Biochemist: Which surface does the binder cover on this DUF4258 domain-containing protein from unclassified Candidatus Micrarchaeota?

The target is: MSVELTNFVKILKSKERKIAYTKHAPKRAETRSMSLGIFESDIKNETPVAVVEQKCESLGERKFDVYYRQASGLYHRYVIVLNETIRLITLMRISKDLQKNLVRKR

The starting design, a 93-residue minibinder, is: SRLKQKVLERYEKAAGEFEEALPDAENESEARTYFEDLEFFLEQYLMDALKSDLSDADKEELRKAFEAQIKEAKKELDAMLAELRAKKEAAAQ

Predicted structure:
């Protein structure tokens, strides 16, 4: 388990946070035929398989790419910002090979 | 070829999604995320094409189209970032 993954899980467990959405996130979910309910269940009930922390220029906010397994070879990538809430910016489906490449590239 | 045209169409679809999302950005982090989302899809499509049996000439054409899309999207991102910075500065006064 990577240091970034472990740290993310600790931060998420440190306090209860409400889920929020950017204006775009519901539009993207609809266009990509993805469920915001599955995102909510993943965040609340599952452990991600990988986490990459991104640069965030906003004070008091931390930005993460988080990857959750959905099935063999299929993953959801969520881009979220943590502060007082868990704010979803965007989501996408990715393959296992691409998930590995993106995590390693970082 | 048929595969090359599919990749070019996927580039255009991803660019359209970026152009739709960028105006929704409420801050610089969101705008940068929409650009990164575009880069992610274009890189995926190019990587898949480079692994295919397309000719070297077709692969090079797709690489150049990728670079052109990224260059144009970066111009749009920089313009939006400037707009968002101006809004943030005005709100602080």
């Amino acid at each position: 388990m990577s240091v970034e993954l472990t740290n993310f899980v600790k931060i998420l467990k440190s306090k209860e946070r409400k889920i929020a959405y950017t204006k775009h996130a519901p539009k993207r979910a609809e266009t990509r035929s993805m469920s915001l309910g599955i995102f909510e269940s993943d965040i609340k009930n599952e452990t991600p398989v990988a986490v990459v922390e991104q640069k965030c220029e906003s004070l008091g906010e931390r930005k993460f790419d988080v990857y959750y397994r959905q099935a063999s070879g299929l993953y959801h990538r969520y881009v979220i910002v943590l502060n007082e809430t868990i704010r979803l910016i965007t989501l996408m489906r990715i393959s296992k090979d691409l998930q590995k490449n993106l995590v390693r590239k970082r | 070829s048929r595969l090359k045209q599919k990749v070019l169409e996927r580039y255009e679809k991803a660019a359209g999604e970026f152009e739709e999302a960028l105006p929704d950005a409420e801050n610089e982090s969101e705008a940068r995320t929409y650009f990164e989302d575009l880069e992610f899809f274009l890189e995926q499509y190019l990587m898949d094409a480079l692994k295919s049996d397309l000719s070297d000439a077709d692969k090079e054409e797709l690489r150049k189209a990728f670079e052109a899309q990224i260059k144009e999207a970066k111009k749009e991102l920089d313009a939006m970032l400037a707009e968002l910075r101006a809004k943030k500065e005005a709100a602080a006064q």

Structural biologist: Its first two helices cover a face of strands and flanking helices, rich in lysine and arginine, with a hydrophobic patch around the target's Met92, Leu98 and Leu102. All structures and binding outcomes here are computed, not measured. Each variant carries swaps in the binder and is compared with the reference, the best design so far.

Biochemist: Is Asp24Tyr predicted to strengthen or weaken binding?

Structural biologist: To weaken it greatly. Asp24, in helix 1, forms a salt bridge with the target's Lys23. Tyrosine still touches that lysine but cannot pair with its charge, and the binder's Glu17 loses its backbone hydrogen bond and packing with target Arg28.

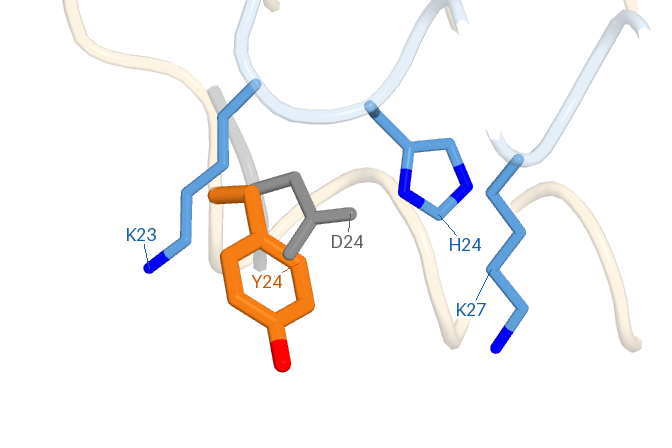
Asp24Tyr near target Lys23, His24 and Lys27, with the old side chain gray, the new one orange and target residues blue. Dashes in these pictures mark polar contacts in a single prediction; the text counts only contacts that most of the models share.

Biochemist: Is Asp24Trp deleterious in the model?

Structural biologist: Yes. Tryptophan lies against the target's Lys23 and His24, and the binder's Glu26 takes up a salt bridge with that lysine. Apparently neither makes up for losing the aspartate's own charge pair.

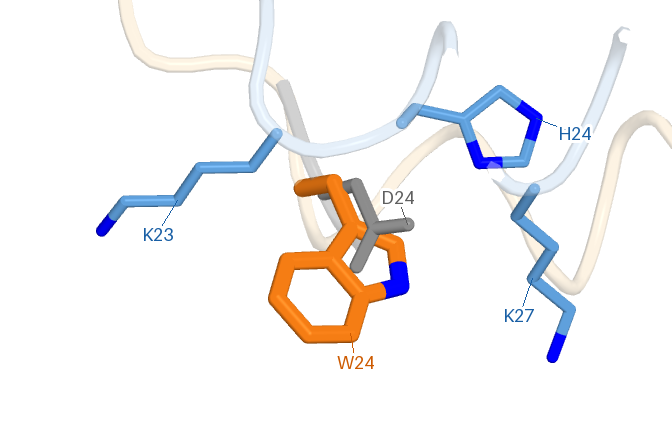
Asp24Trp near target Lys23, His24 and Lys27.

Biochemist: Glu19Arg: keep or toss, going by predicted binding?

Structural biologist: Keep; it improves greatly, and this becomes the reference. Neither side chain at this helix 1 position makes steady contact with the target, so direct contacts don't explain the gain.

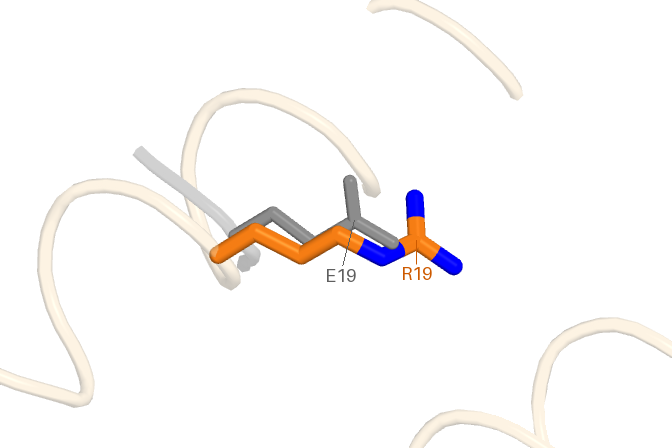
Glu19Arg, with no target residue close enough to be drawn.

Biochemist: Would Asp37His be expected to outcompete the new reference?

Structural biologist: No, it would plausibly lose badly. Asp37, in helix 2, bridges the target's Arg28 and Arg32 and hydrogen-bonds to its Thr90. With histidine, the model cannot place the binder with confidence. A bulkier, largely neutral ring probably cannot satisfy two arginines as a carboxylate does.

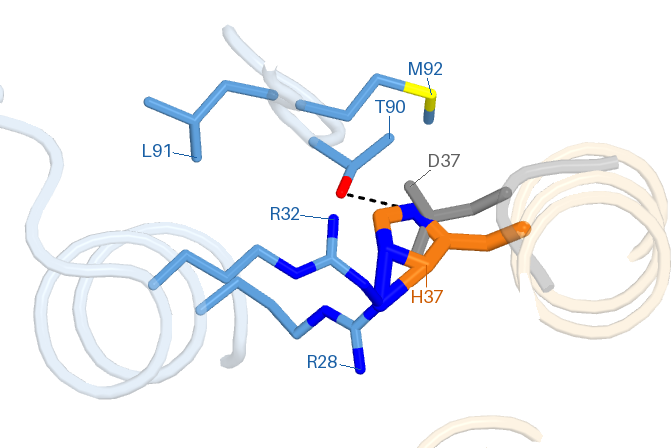
Asp37His near target Arg28, Arg32, Thr90, Leu91 and Met92.

Biochemist: Which direction does predicted affinity move with Asp24Ser?

Structural biologist: Downward. In this reference, Asp24 both pairs with target Lys23 and hydrogen-bonds to target His24. Serine, short and uncharged, only grazes the histidine, so removing the charge seems costly even without added bulk.

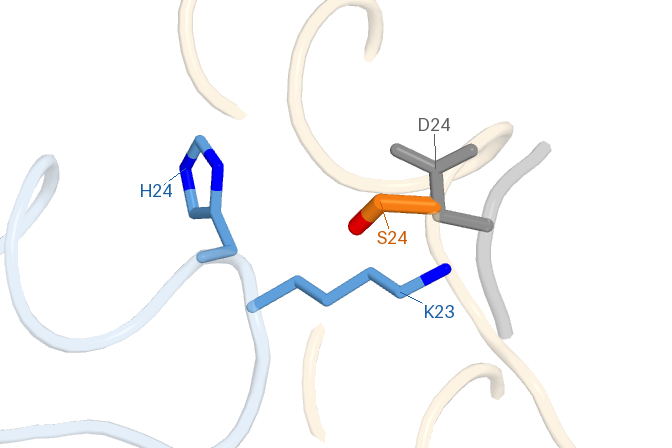
Asp24Ser near target Lys23 and His24.

Biochemist: How does Asp24Glu compare with the reference in computed affinity?

Structural biologist: It falls far short. Glutamate keeps the hydrogen bond to target His24, but its salt bridge goes to target Lys27 instead of Lys23. The binder's Asp37 also loses hold of target Thr90. I infer that reach matters here as well as charge.

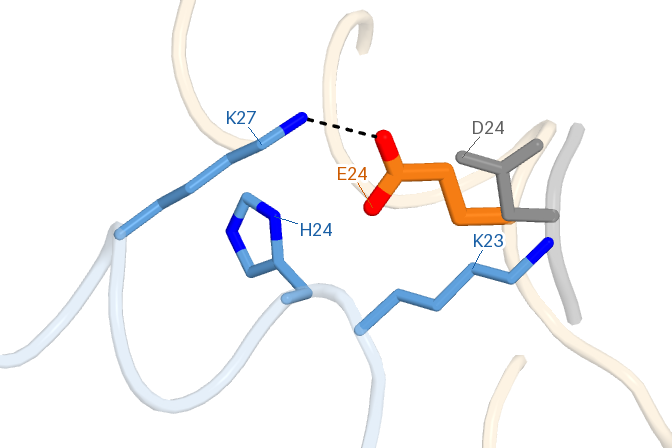
Asp24Glu near target Lys23, His24 and Lys27.

Biochemist: Does Tyr34Phe strengthen or weaken predicted binding?

Structural biologist: It weakens it sharply. Tyr34, in helix 2, only brushes the target's Thr22, His24 and Ile89. Phenylalanine settles against that histidine, while binder Asp37 stops packing against target Thr90. The hydroxyl may help seat the helix, but these contacts hardly explain so large a drop.

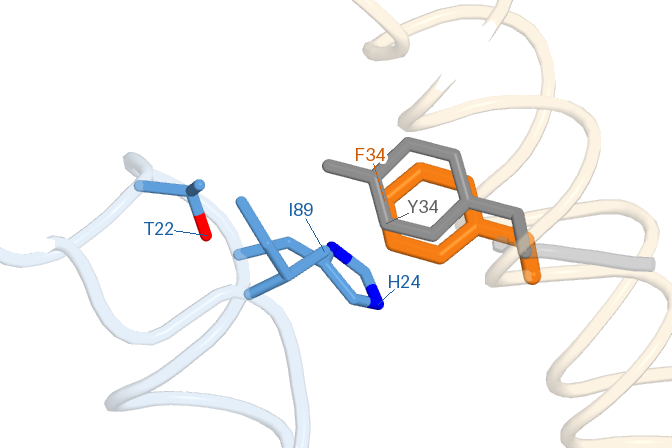
Tyr34Phe near target Thr22, His24 and Ile89.

Biochemist: Is Thr33Gly predicted to be deleterious?

Structural biologist: Yes, severely. Threonine suits the target's strands here, hydrogen-bonding to Lys63 while packing against Val79 and Ile89. Glycine gives up both roles, leaving only glancing contacts, and may also loosen helix 2.

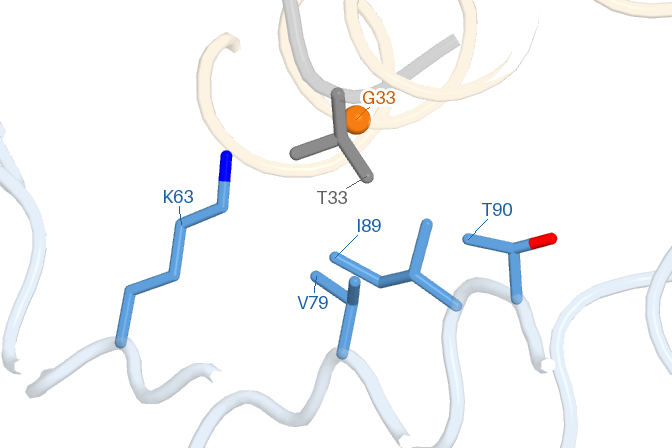
Thr33Gly near target Lys63, Val79, Ile89 and Thr90.

Biochemist: Ser29Glu: does the prediction say keep or toss?

Structural biologist: Toss; binding worsens greatly. Ser29, early in helix 2, makes backbone and side-chain hydrogen bonds to target Lys63. Glutamate replaces them with a salt bridge and touches target Cys56. The small residue's close fit is probably worth more than the new charge pair.

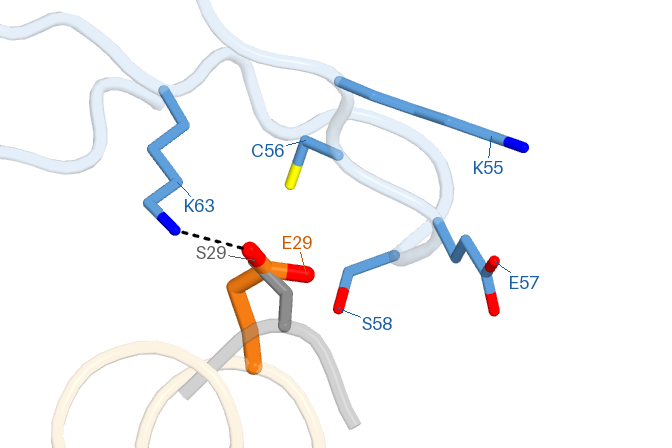
Ser29Glu near target Lys55, Cys56, Glu57, Ser58 and Lys63.

Biochemist: Would Glu17Arg outcompete the reference in the model?

Structural biologist: No, it would plausibly lose by a wide margin. Glu17, in helix 1, forms salt bridges with the target's Arg28 and Arg32 and a hydrogen bond with its Thr31. Arginine keeps the backbone hydrogen bond to target Arg28 but puts positive charge beside both arginines, presumably turning attraction into repulsion.

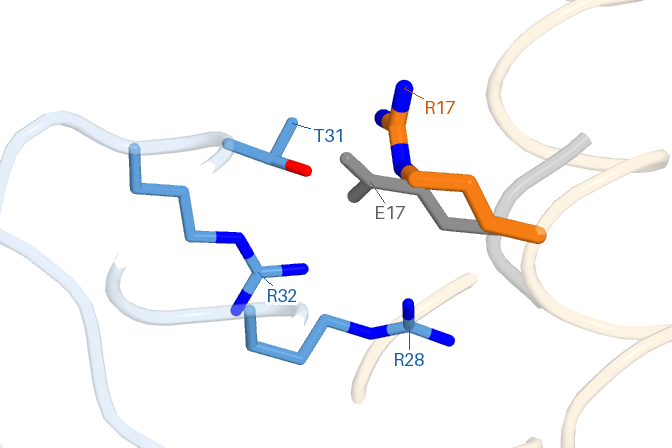
Glu17Arg near target Arg28, Thr31 and Arg32.

Biochemist: Which way does computed affinity go with Asp24Val?

Structural biologist: Steeply downward. Valine offers neither charge nor a hydrogen-bonding group and scarcely reaches target His24, while binder Asp37 loses its contacts with target Thr90. Like the other replacements at this position, it forfeits the salt bridge to target Lys23, a likely common cause.

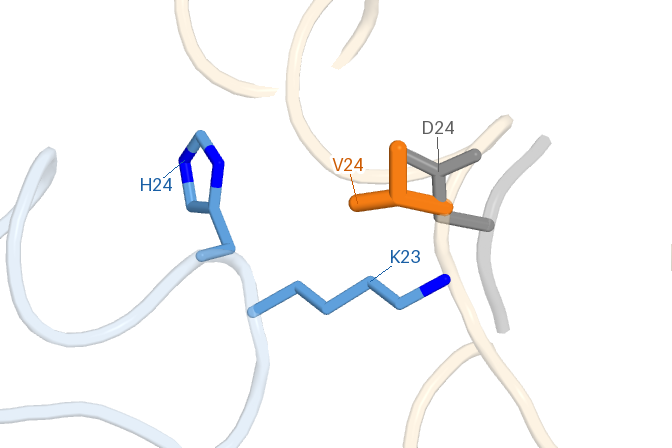
Asp24Val near target Lys23 and His24.

Biochemist: How does Arg32Lys/Phe41Met compare with the reference in predicted affinity?

Structural biologist: It outperforms the reference and replaces it, so both helix 2 swaps carry forward. The binder's Arg32 pairs with target Glu57, whereas lysine has no steady partner. Methionine packs against the target's Arg32 and Met92, just as phenylalanine does. Its flexibility might improve the fit, but the contacts show no clear gain, and neither swap can be credited alone.

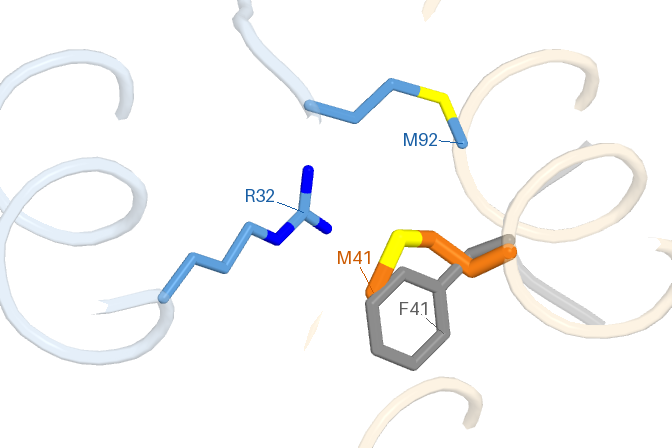
Phe41Met near target Arg32 and Met92.

Biochemist: Is Glu17Gly/Phe40Tyr predicted to strengthen or weaken binding?

Structural biologist: To weaken it. Glycine retains only the backbone hydrogen bond to target Arg28, losing both salt bridges and the hydrogen bond to target Thr31. Tyrosine, in helix 2, keeps phenylalanine's contacts with the target's Arg77, Met92 and Leu102. The missing glutamate is the likelier cause, though this variant cannot separate the two.

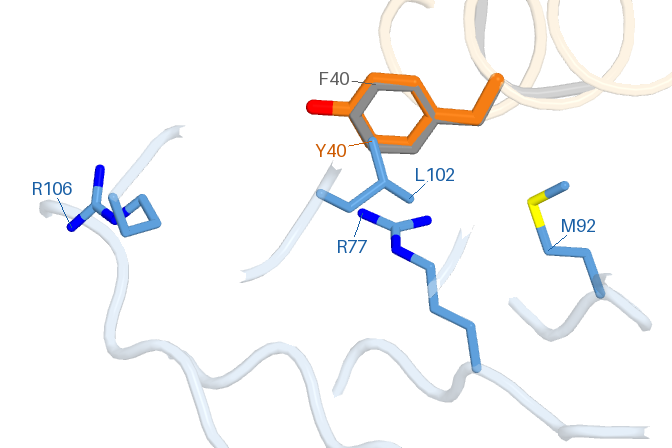
Phe40Tyr near target Arg77, Met92, Leu102 and Arg106.

Biochemist: Is Glu26Arg deleterious to modelled binding?

Structural biologist: No, it is about neutral, and the reference stands. Glu26, in the loop between the helices, has no steady target contact in this reference. Arginine rests against target Arg87, where packing may offset the repulsion between like charges.

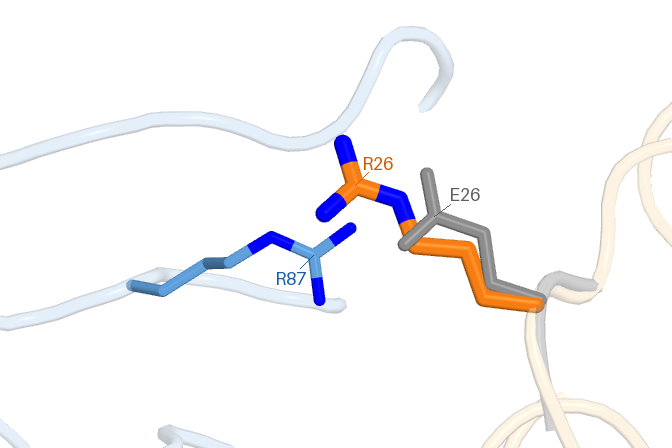
Glu26Arg near target Arg87.

Biochemist: Phe40Ile: keep or toss, on predicted binding?

Structural biologist: Keep; binding improves, making this the reference. Isoleucine preserves the contacts with the target's Arg77, Met92 and Leu102 and adds its Leu98. A compact, branched side chain seems to fit this hydrophobic patch better than a flat ring.

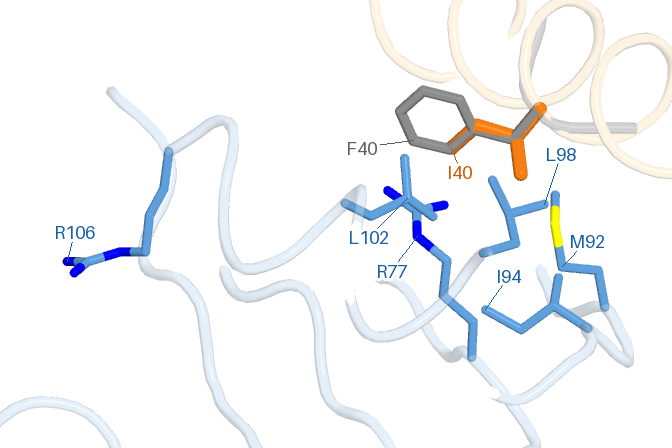
Phe40Ile near target Arg77, Met92, Ile94, Leu98, Leu102 and Arg106.

Biochemist: Would Ile40Met be expected to outcompete that reference?

Structural biologist: No, it would plausibly lose. Methionine keeps the other three contacts but drops target Leu98. Two salt bridges also go: binder Glu20 to target Lys27, and binder Glu36 to target Arg77. That suggests shape matters here, beyond being hydrophobic.

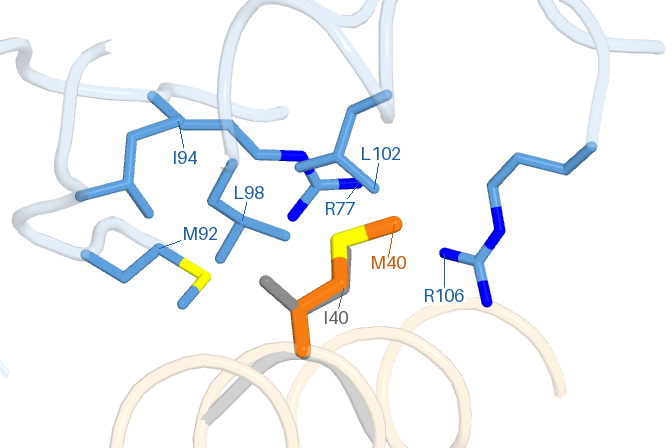
Ile40Met near target Arg77, Met92, Ile94, Leu98, Leu102 and Arg106.

Biochemist: Which direction does predicted affinity move with Glu20Gln/Ser29Glu?

Structural biologist: Downward. Glutamine, in helix 1, loses the salt bridge to target Lys27 and most of the contact with target His24. Glu29 again trades serine's hydrogen bonds for a salt bridge to target Lys63, now with target Glu57's like charge close by. Ser29Glu alone is unfavorable in an earlier reference, so Glu20Gln's share is uncertain.

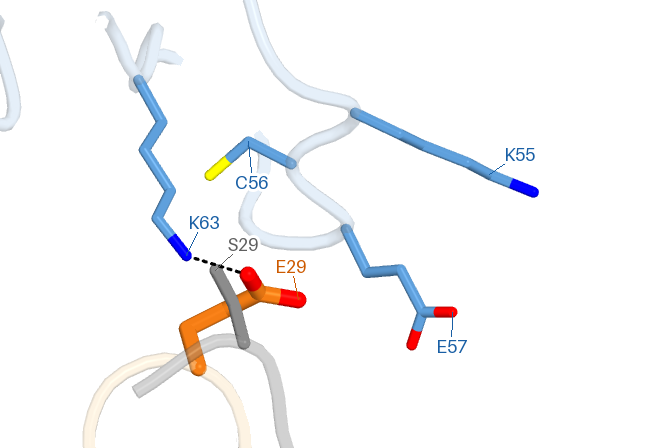
Ser29Glu near target Lys55, Cys56, Glu57 and Lys63.

Biochemist: Which design is best overall?

Structural biologist: The one carrying Glu19Arg/Arg32Lys/Phe40Ile/Phe41Met. It is predicted to bind far better than the start, with a confidently modelled interface.

Its sequence is: SRLKQKVLERYEKAAGEFREALPDAENESEAKTYFEDLEIMLEQYLMDALKSDLSDADKEELRKAFEAQIKEAKKELDAMLAELRAKKEAAAQ

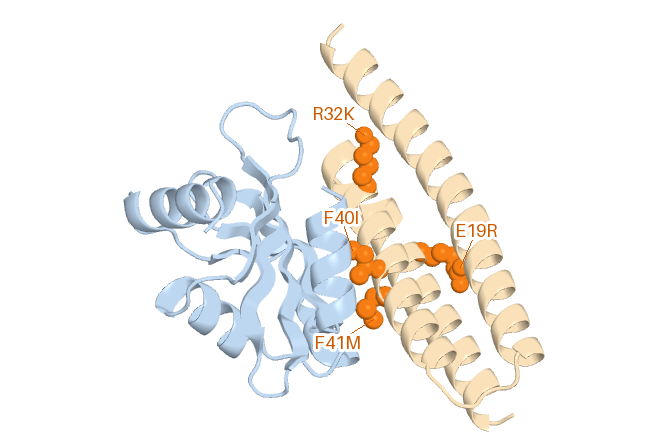
The whole final complex, with the target pale blue, the binder pale orange and side chains that differ from the start as orange spheres.

Biochemist: What does this target want from a binder?

Structural biologist: The predictions favor precisely placed acids: binder Glu17 and Asp37 at the target's Arg28 and Arg32, and binder Asp24 at its Lys23 and His24. They favor small hydrogen-bonding side chains, binder Ser29 and Thr33, beside target Lys63, and tyrosine over phenylalanine at binder position 34.

At the hydrophobic patch, they prefer isoleucine at binder position 40 to phenylalanine or methionine. Methionine at 41 is supported only together with lysine at 32, and arginine at 19 is favored for reasons the contacts don't reveal.

They argue against removing or reversing those key negative charges, lengthening Asp24, or stripping Thr33 of its side chain. Even an added salt bridge is disfavored at binder position 29, where it displaces existing hydrogen bonds.